The target is a glyoxalase/bleomycin resistance/dioxygenase family protein from Gammaproteobacteria.

Target sequence: MDIQNQGIILNVFNFDKCVSFYKTVFNLPEMFTKIDGDFKLTCLEFGSSYLMLETGGVASESEKDISQNPTILRFNVASIQKALEHICKFDSNAKIIENDWGSIIRVIDPDGNPISIRDNSGFQRQMKI

Starting minibinder sequence: GPKTIEEAFAAFRALKKKYAKTRAQKQLYGRVYRQMRRIKDNLGPILPESEVVAILRKIIESFLPRVLALN

Modelled complex:
Amino acid sequence: MDIQNQGIILNVFNFDKCVSFYKTVFNLPEMFTKIDGDFKLTCLEFGSSYLMLETGGVASESEKDISQNPTILRFNVASIQKALEHICKFDSNAKIIENDWGSIIRVIDPDGNPISIRDNSGFQRQMKI
Amino acid sequence: GPKTIEEAFAAFRALKKKYAKTRAQKQLYGRVYRQMRRIKDNLGPILPESEVVAILRKIIESFLPRVLALN
């Protein structure tokens, strides 16, 4: 099998809010949008891969647990502090969580899907050793 | 009842205004719509249209008791 690309399909309930969230909070450029009756999808650039948002999902009032969503999107960033400053414009309670292996910021999307933002330099150090 | 795939989707969309009013009902509607679209995309090229329509009709029929069970 010769894998040419990879991606994630995220089924969402709050489609317009989720598309706007990933575009503005994470600056993901739109590749294309398809509308077919009450079905919609928007495919966003996601580093060297893609994040495709599709209708037909579910939303939670709070952060989904592992039984609702066993997946966490991870965004590696150049500066965790710069990421915090940006995220605080959308969530004033955002904070950096320090761990032995690196630093993260936890965010949820408009459907309650968990997201983890992480310092890329910490990740790179882990790969070298 | 519907005789084409497009007619099956139109029949299902006609249920939206009456039955998809609460958040839970709207979520079920969207999930079923996605299921119907996957049936169309995956089986439409392989099966006769009448067989795909029969599958879609069963999905639509199962929607009403499910959506009515949501308050």

Every structure and binding outcome here is a computed prediction, not a measurement.

The first candidate carries K16→R and Y29→R. Both original residues hold the target's D38, K16 by a salt bridge and Y29 by packing and a hydrogen bond. With these mutations, predicted affinity falls sharply, and no reliable bound structure emerges. Arginine keeps the charge at 16, so losing the tyrosine is the likelier cause, though neither change is tested alone.

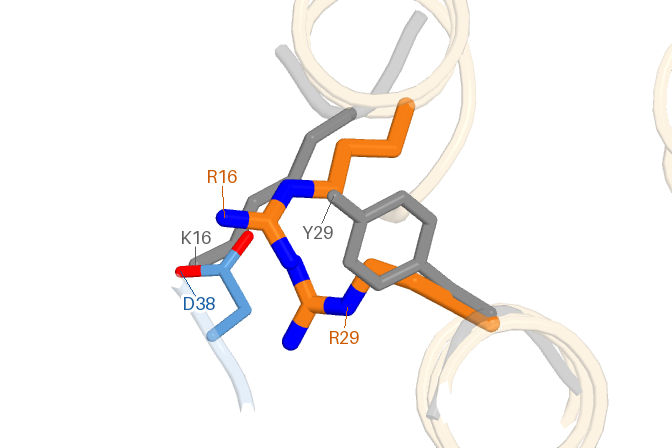
Y29→R and K16→R overlaid on the earlier pose near target D38, with old side chains gray, new ones orange and target residues blue. Dashes in these pictures mark polar contacts in a single prediction; some don't hold up in repeat predictions, and the text doesn't count them.

Next come R13→Q and Y33→H. R13 only grazes the target's D38, while Y33 hydrogen-bonds to that residue's backbone and rests against both it and F39. If these mutations are introduced, binding is expected to weaken greatly. The binder's placement becomes uncertain, perhaps because histidine is too short to make the tyrosine's contacts.

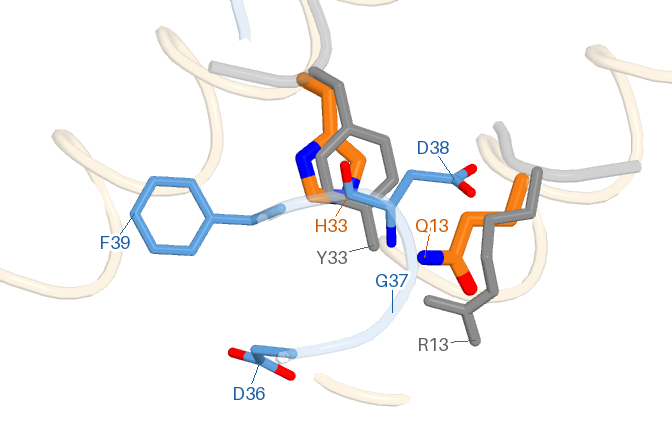
Y33→H and R13→Q beside target D36, G37, D38 and F39.

Q27→W is paired with Y33→R, which again replaces the ring lying on target D38 and F39. Q27 fits against the target's F13 and V58 and hydrogen-bonds to the backbone of A59. Compared with the best design so far, still the starting one, this pair is predicted to reduce affinity severely. There is no dependable complex to inspect, but tryptophan may fit the glutamine's site poorly, and arginine may be a poor substitute for a ring.

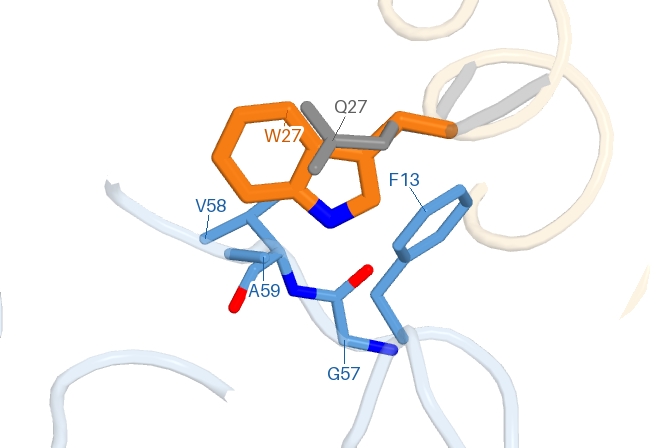
Q27→W overlaid on the earlier pose, near target F13, V58 and A59.

Another candidate combines G30→N, at a glycine that just brushes target G56, with Y33→F, which removes only the hydroxyl from the tyrosine at D38 and F39. Where these mutations are made, modelled affinity drops steeply and the binding geometry is unresolved. Phenylalanine cannot make the side-chain hydrogen bond to the target backbone, which suggests a ring alone is insufficient, although the asparagine could also contribute.

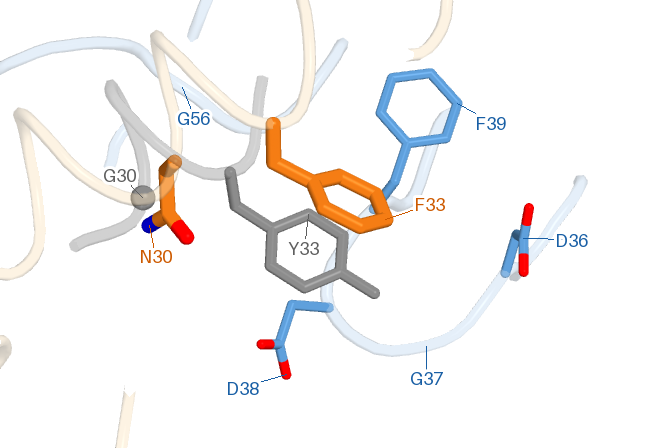
Y33→F and G30→N with target D38, F39 and G56.

R31→Q replaces an arginine lying against target V58, and D41→E lengthens a side chain with no lasting target contact. With both, predicted affinity rises, and this becomes the best design so far. Q31 only skims the target's G56 and V58, E41 still has no steady partner, and the binder's R23 gains a hydrogen bond to the backbone of target A59. The helix may settle better against this loop, but the contacts do not clearly explain the gain.

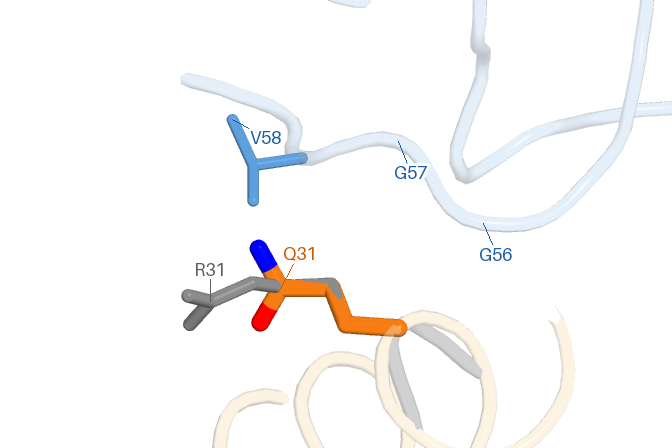
R31→Q beside target G56, G57 and V58.

On that background come Q27→L and Q31→H. Q27 engages the target's F13, V58 and A59, whereas Q31 makes only glancing contact. If both glutamines are replaced, binding is predicted to become much weaker, with no convincing docked arrangement. Leucine could offer hydrophobic packing, but its side chain cannot hydrogen-bond to A59, a plausible source of the loss.

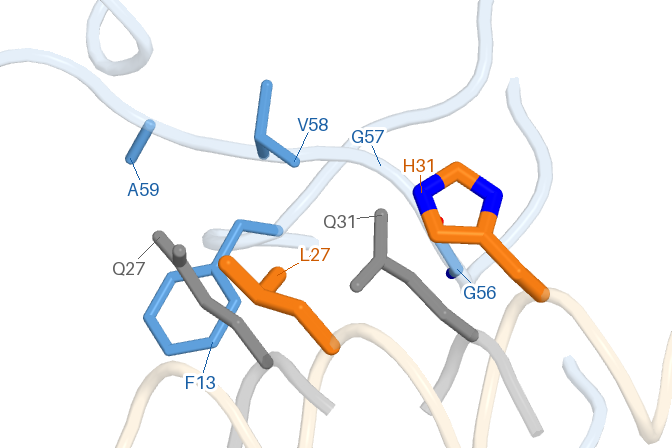
Q27→L and Q31→H near target F13, G56, V58 and A59.

R23→V and Q27→F alter the same patch. Like Q27, R23 leans on target F13 and hydrogen-bonds to the A59 backbone, and it also forms a salt bridge with target E61. Against the best design so far, the pair is predicted to cut affinity heavily. The new contacts cannot be trusted, but neither replacement has a polar group, so the loop probably loses both hydrogen bonds.

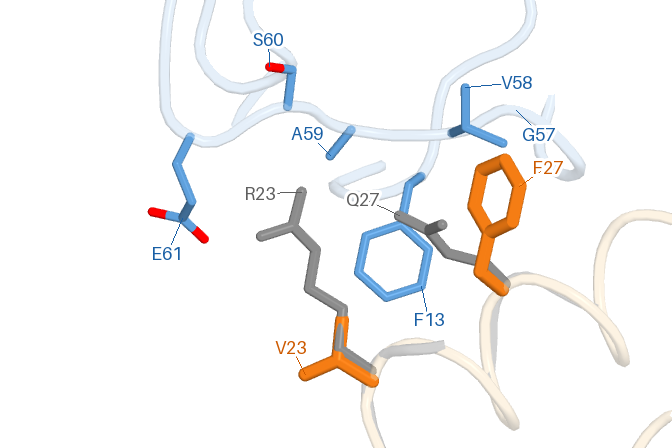
Q27→F and R23→V overlaid on the earlier pose, with target F13, V58, A59 and E61.

The next candidate makes Q27→S and Y33→R, changing residues that bond to the target backbone at A59 and D38, respectively. Where these mutations are made, computed affinity plunges and the binder has no well-defined position. Serine is polar but probably too short to stand in for glutamine, so two separate anchors may be lost together.

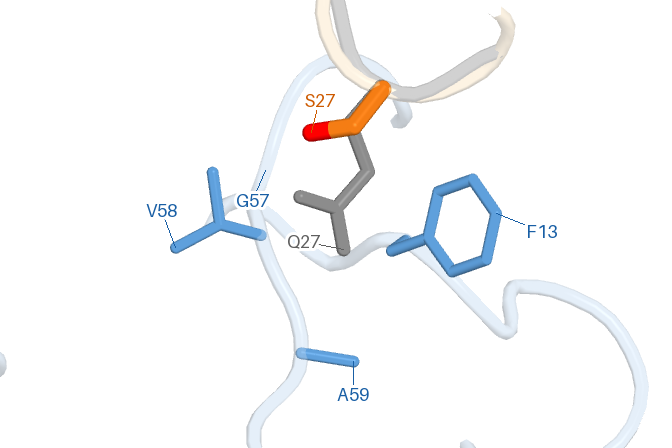
Q27→S overlaid on the earlier pose, beside target F13, V58 and A59.

K16→L and R23→H replace the binder's salt-bridge partners for target D38 and E61, and R23 also touches F13 and A59. With these mutations, predicted affinity falls a long way. No trustworthy complex results. Removing two positive charges that face acidic residues may be the cost, though their shares cannot be separated.

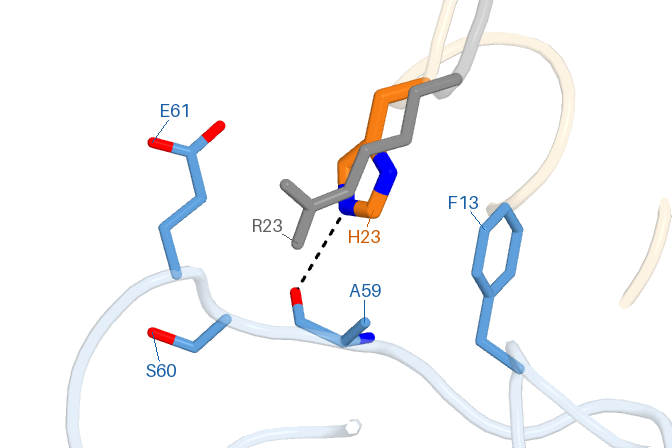
R23→H near target F13, A59, S60 and E61.

R13→K is combined with Y33→H. In the best design so far, R13 rests on target D38, and Y33 covers G37, D38 and F39 while keeping its backbone hydrogen bond. If this pair is introduced, binding is expected to weaken markedly, leaving the pose in doubt. Histidine has now fared poorly with or without a positive charge at 13, which points toward the missing tyrosine.

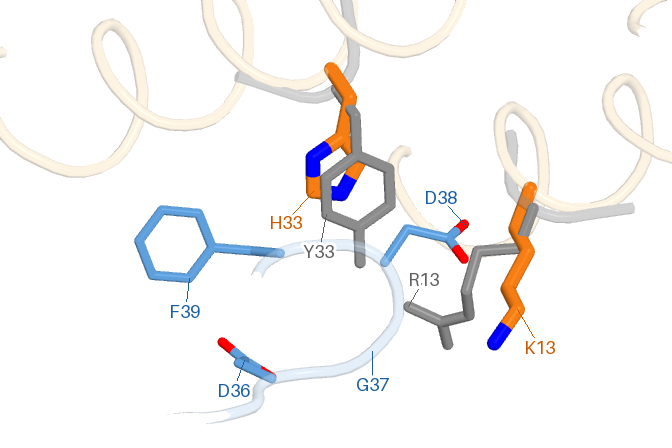
Y33→H and R13→K beside target G37, D38 and F39.

Next are R34→K and R38→Y. The binder's R34 hydrogen-bonds to target N11 and lies against N11 and G56, while R38 has no consistent contact. Compared with the best design so far, these mutations are predicted to enhance affinity, and both are kept. The new lysine retains the N11 bond, packs against target E54 in a salt bridge and hydrogen-bonds to the T55 backbone. Y38 finds no steady partner. The lysine's compact charged tip seems to suit this polar site, although the pairing prevents firm credit.

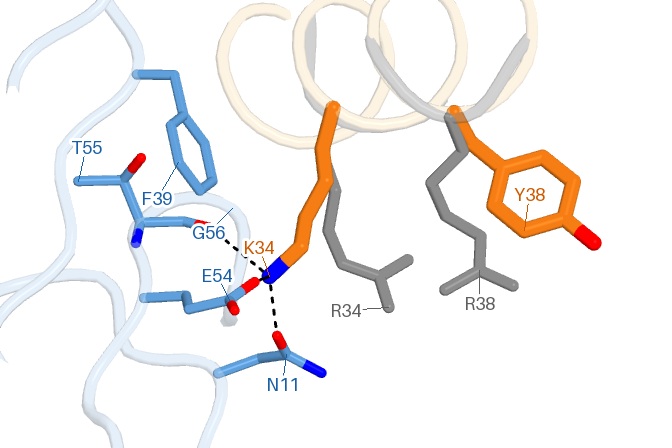
R34→K and R38→Y with target N11, F39, E54 and T55.

K34→N replaces that lysine at N11, E54 and T55, and comes with R37→V. R37 lies on target F39 and forms a salt bridge with D36, but sits close to the positive charge of the target's own K34. Where both mutations are made, modelled affinity drops sharply, without a credible bound structure. Both replacements are shorter and uncharged, so they probably give up reach as well as salt bridges.

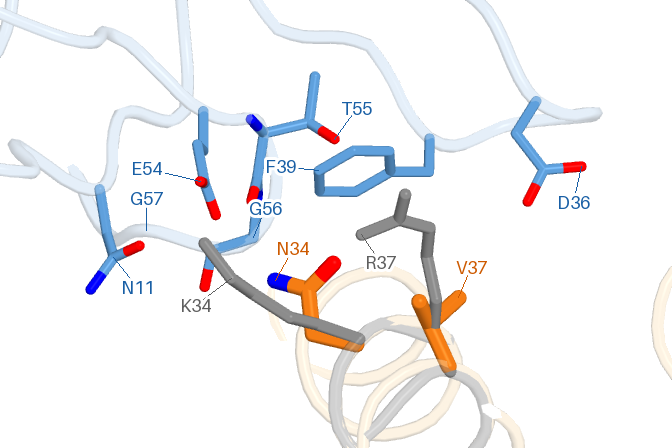
K34→N and R37→V overlaid on the earlier pose, near target N11, D36, F39 and E54.

R23→L and R37→Y exchange two arginines, one touching target F13 and A59, the other sitting among target K34, D36 and F39. With these mutations, predicted affinity rises substantially, giving a new best design so far. L23 keeps the F13 packing but gives up the A59 bond, so that bond appears dispensable at this position. Y37 packs against all three of its neighbors and hydrogen-bonds to target K34.

Elsewhere, the binder's Y38 gains a hydrogen bond to target E54, while its K40 and E41 form salt bridges with target D36 and K34. A likely reading is that tyrosine relieves charge repulsion and lets the surrounding residues engage, though L23 may share the credit.

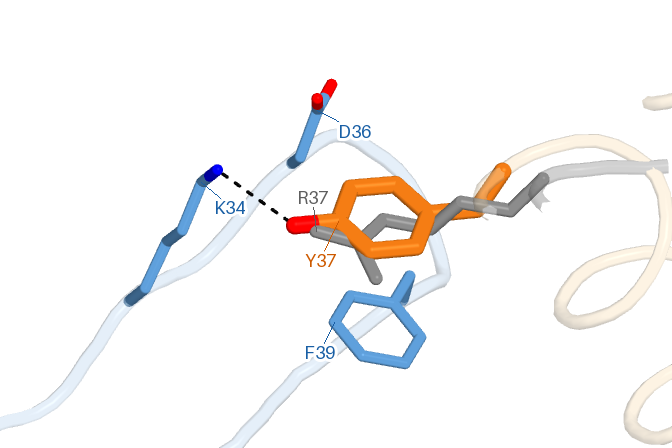
R37→Y among target K34, D36 and F39.

Built on this design, the next candidate has Y29→H and E41→W. Y29 packs and hydrogen-bonds at target D38, while E41 pairs with target K34, close to the like-charged D36. If these mutations are introduced, binding is predicted to weaken greatly. H29 and W41 hardly reach the former partners, and Y37 stops packing against target K34. The binder's R13 and K16 pick up packing on D38, apparently too little to replace a hydrogen bond and a salt bridge.

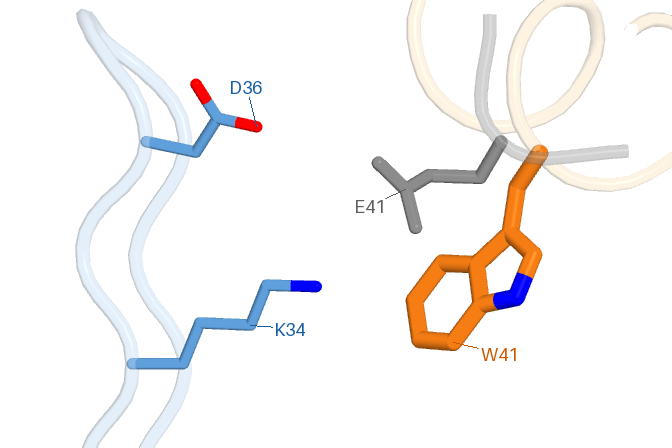
E41→W near target K34 and D36.

R13→Q and G30→Q change two residues in only faint contact with the target, at D38 and G56. Relative to the best design so far, they are predicted to leave affinity about the same, and they are not kept. Q13 stays peripheral. Q30 lies against target F13 and hydrogen-bonds to the F13 and G56 backbones, and Q31 settles onto G56. The binder's K34, however, loses its packing on target E54, which may offset the gains.

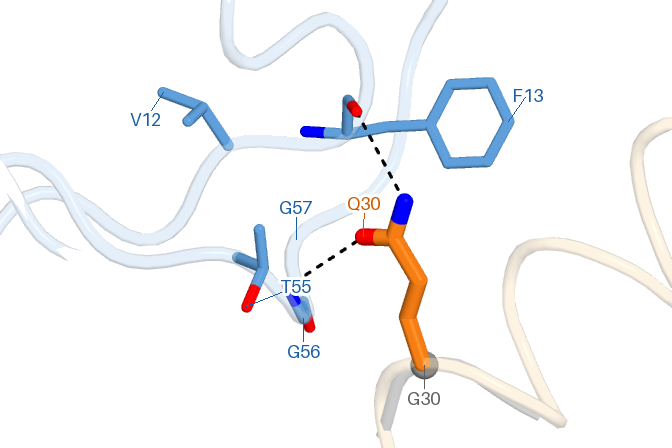
G30→Q beside target F13, T55 and G56.

K34→R and Y37→R restore two of the binder's starting arginines. The lysine currently contacts target N11, F39, E54 and T55, and the tyrosine contacts target K34, D36 and F39. Where these reversals are made, computed affinity falls steeply. R34 keeps the N11 bond but loses E54 and T55. R37 pairs with D36 yet again sits near the target's K34, and the binder's Y38 hydrogen bond and E41 salt bridge disappear. This supports the idea that lysine and tyrosine organize a wider polar network.

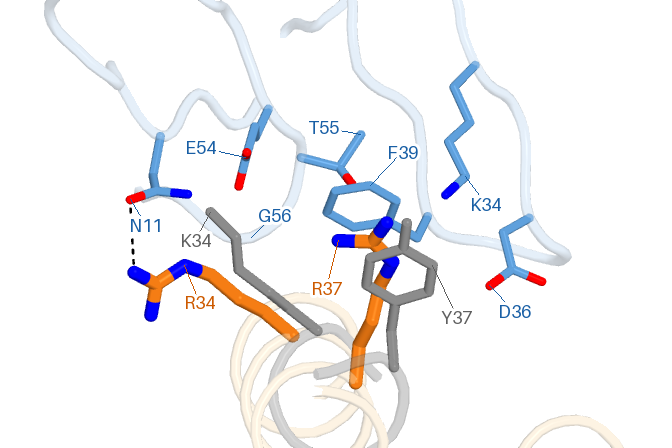
Binder K34→R and Y37→R with target N11, K34, D36, F39 and E54.

Y37→L replaces the same tyrosine, while K40→S replaces a lysine that forms a salt bridge with target D36. With this pair, predicted affinity is much lower. L37 retains only the packing on target F39, and S40 makes no stable contact. Hydrophobic contact alone seems unable to compensate for releasing the target's K34 and D36.

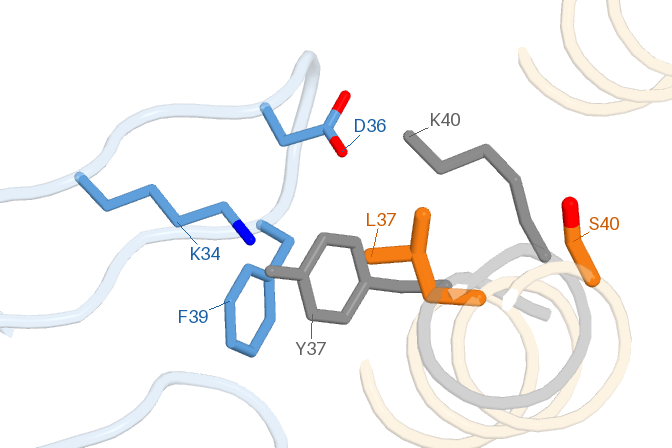
Y37→L and K40→S near target K34, D36 and F39.

G30→Y and K40→Y put rings in place of the glycine near target G56 and the lysine paired with D36. If they are introduced, binding is expected to stay about the same, so the best design so far stands. Y30 packs against target F13 and D38, while Y40 has no regular partner. The binder's Q31 and Y38 gain packing on target G56 and F39, and E41 no longer sits close to D36, but Y37 loses its packing on target K34. The gains may roughly balance the lost contacts.

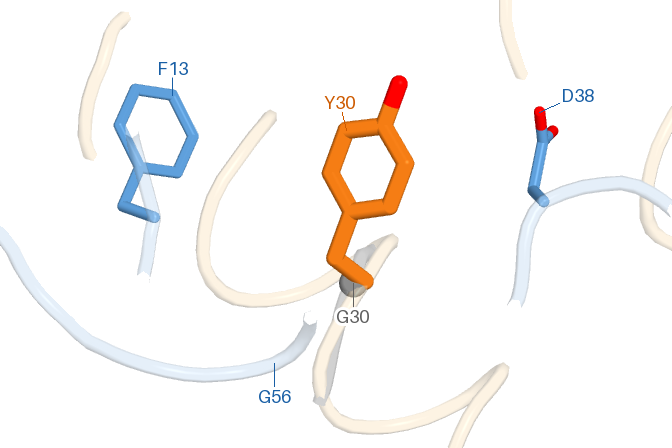
G30→Y with target F13, D38 and G56.

G30→N accompanies Y33→K, changing the glycine near target G56 and the tyrosine spanning G37, D38 and F39. Compared with the best design so far, this candidate is predicted to lose a great deal of affinity. N30 merely brushes target F13 and G56, and Q31 gains packing on G56. K33 still lies along D38 and F39 but lacks the G37 contact and the backbone hydrogen bond, again suggesting that this site needs both ring and hydroxyl.

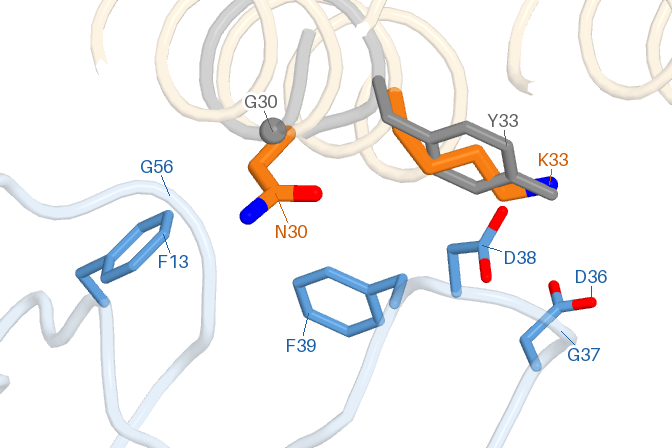
Y33→K and G30→N beside target F13, G37, D38, F39 and G56.

The best design overall carries R23→L, R31→Q, R34→K, R37→Y, R38→Y and D41→E, and is predicted to bind far better than the start.

Its sequence is: GPKTIEEAFAAFRALKKKYAKTLAQKQLYGQVYKQMYYIKENLGPILPESEVVAILRKIIESFLPRVLALN

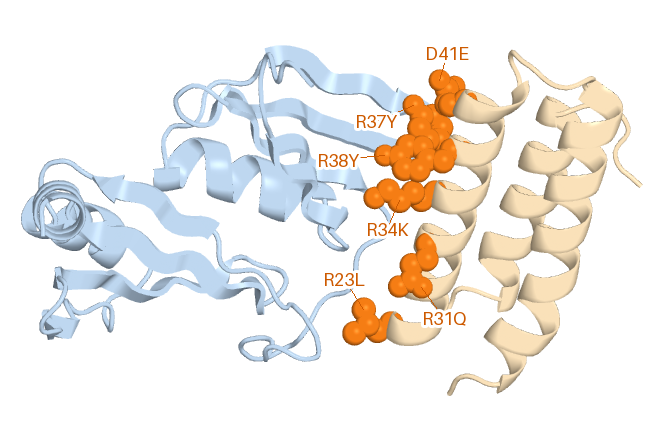
The final complex, with the target pale blue, the binder pale orange and side chains that differ from the start as orange spheres.

For this target, the predictions favor a binder whose second helix combines packing with well-placed polar groups. At the target's D38 and F39, that means tyrosine at binder position 33, supported by Y29 and a positive charge at 16. At the target's F13, V58 and A59, it means glutamine at 27, with L23 and K26 adding packing on F13. Every candidate that replaces Q27, Y29 or Y33 is predicted to be much worse, although each carries a second mutation.

Farther along the helix, the predictions favor lysine at 34 to reach target N11, E54 and T55, and tyrosine at 37 to cover F39 while hydrogen-bonding to the target's K34. Around them, the binder's Y38 bonds to target E54, and K40 and E41 offer opposite charges to target D36 and K34. Position 40 appears more negotiable, and larger residues at 30 add contacts without a net predicted gain in the pairs tried.

The choices to avoid, by these predictions, are a positive charge at 37 beside the target's lysine, short side chains at 34 and 37, and swaps at 27 or 33 that sacrifice a hydrogen bond to the target backbone, however conservative they look.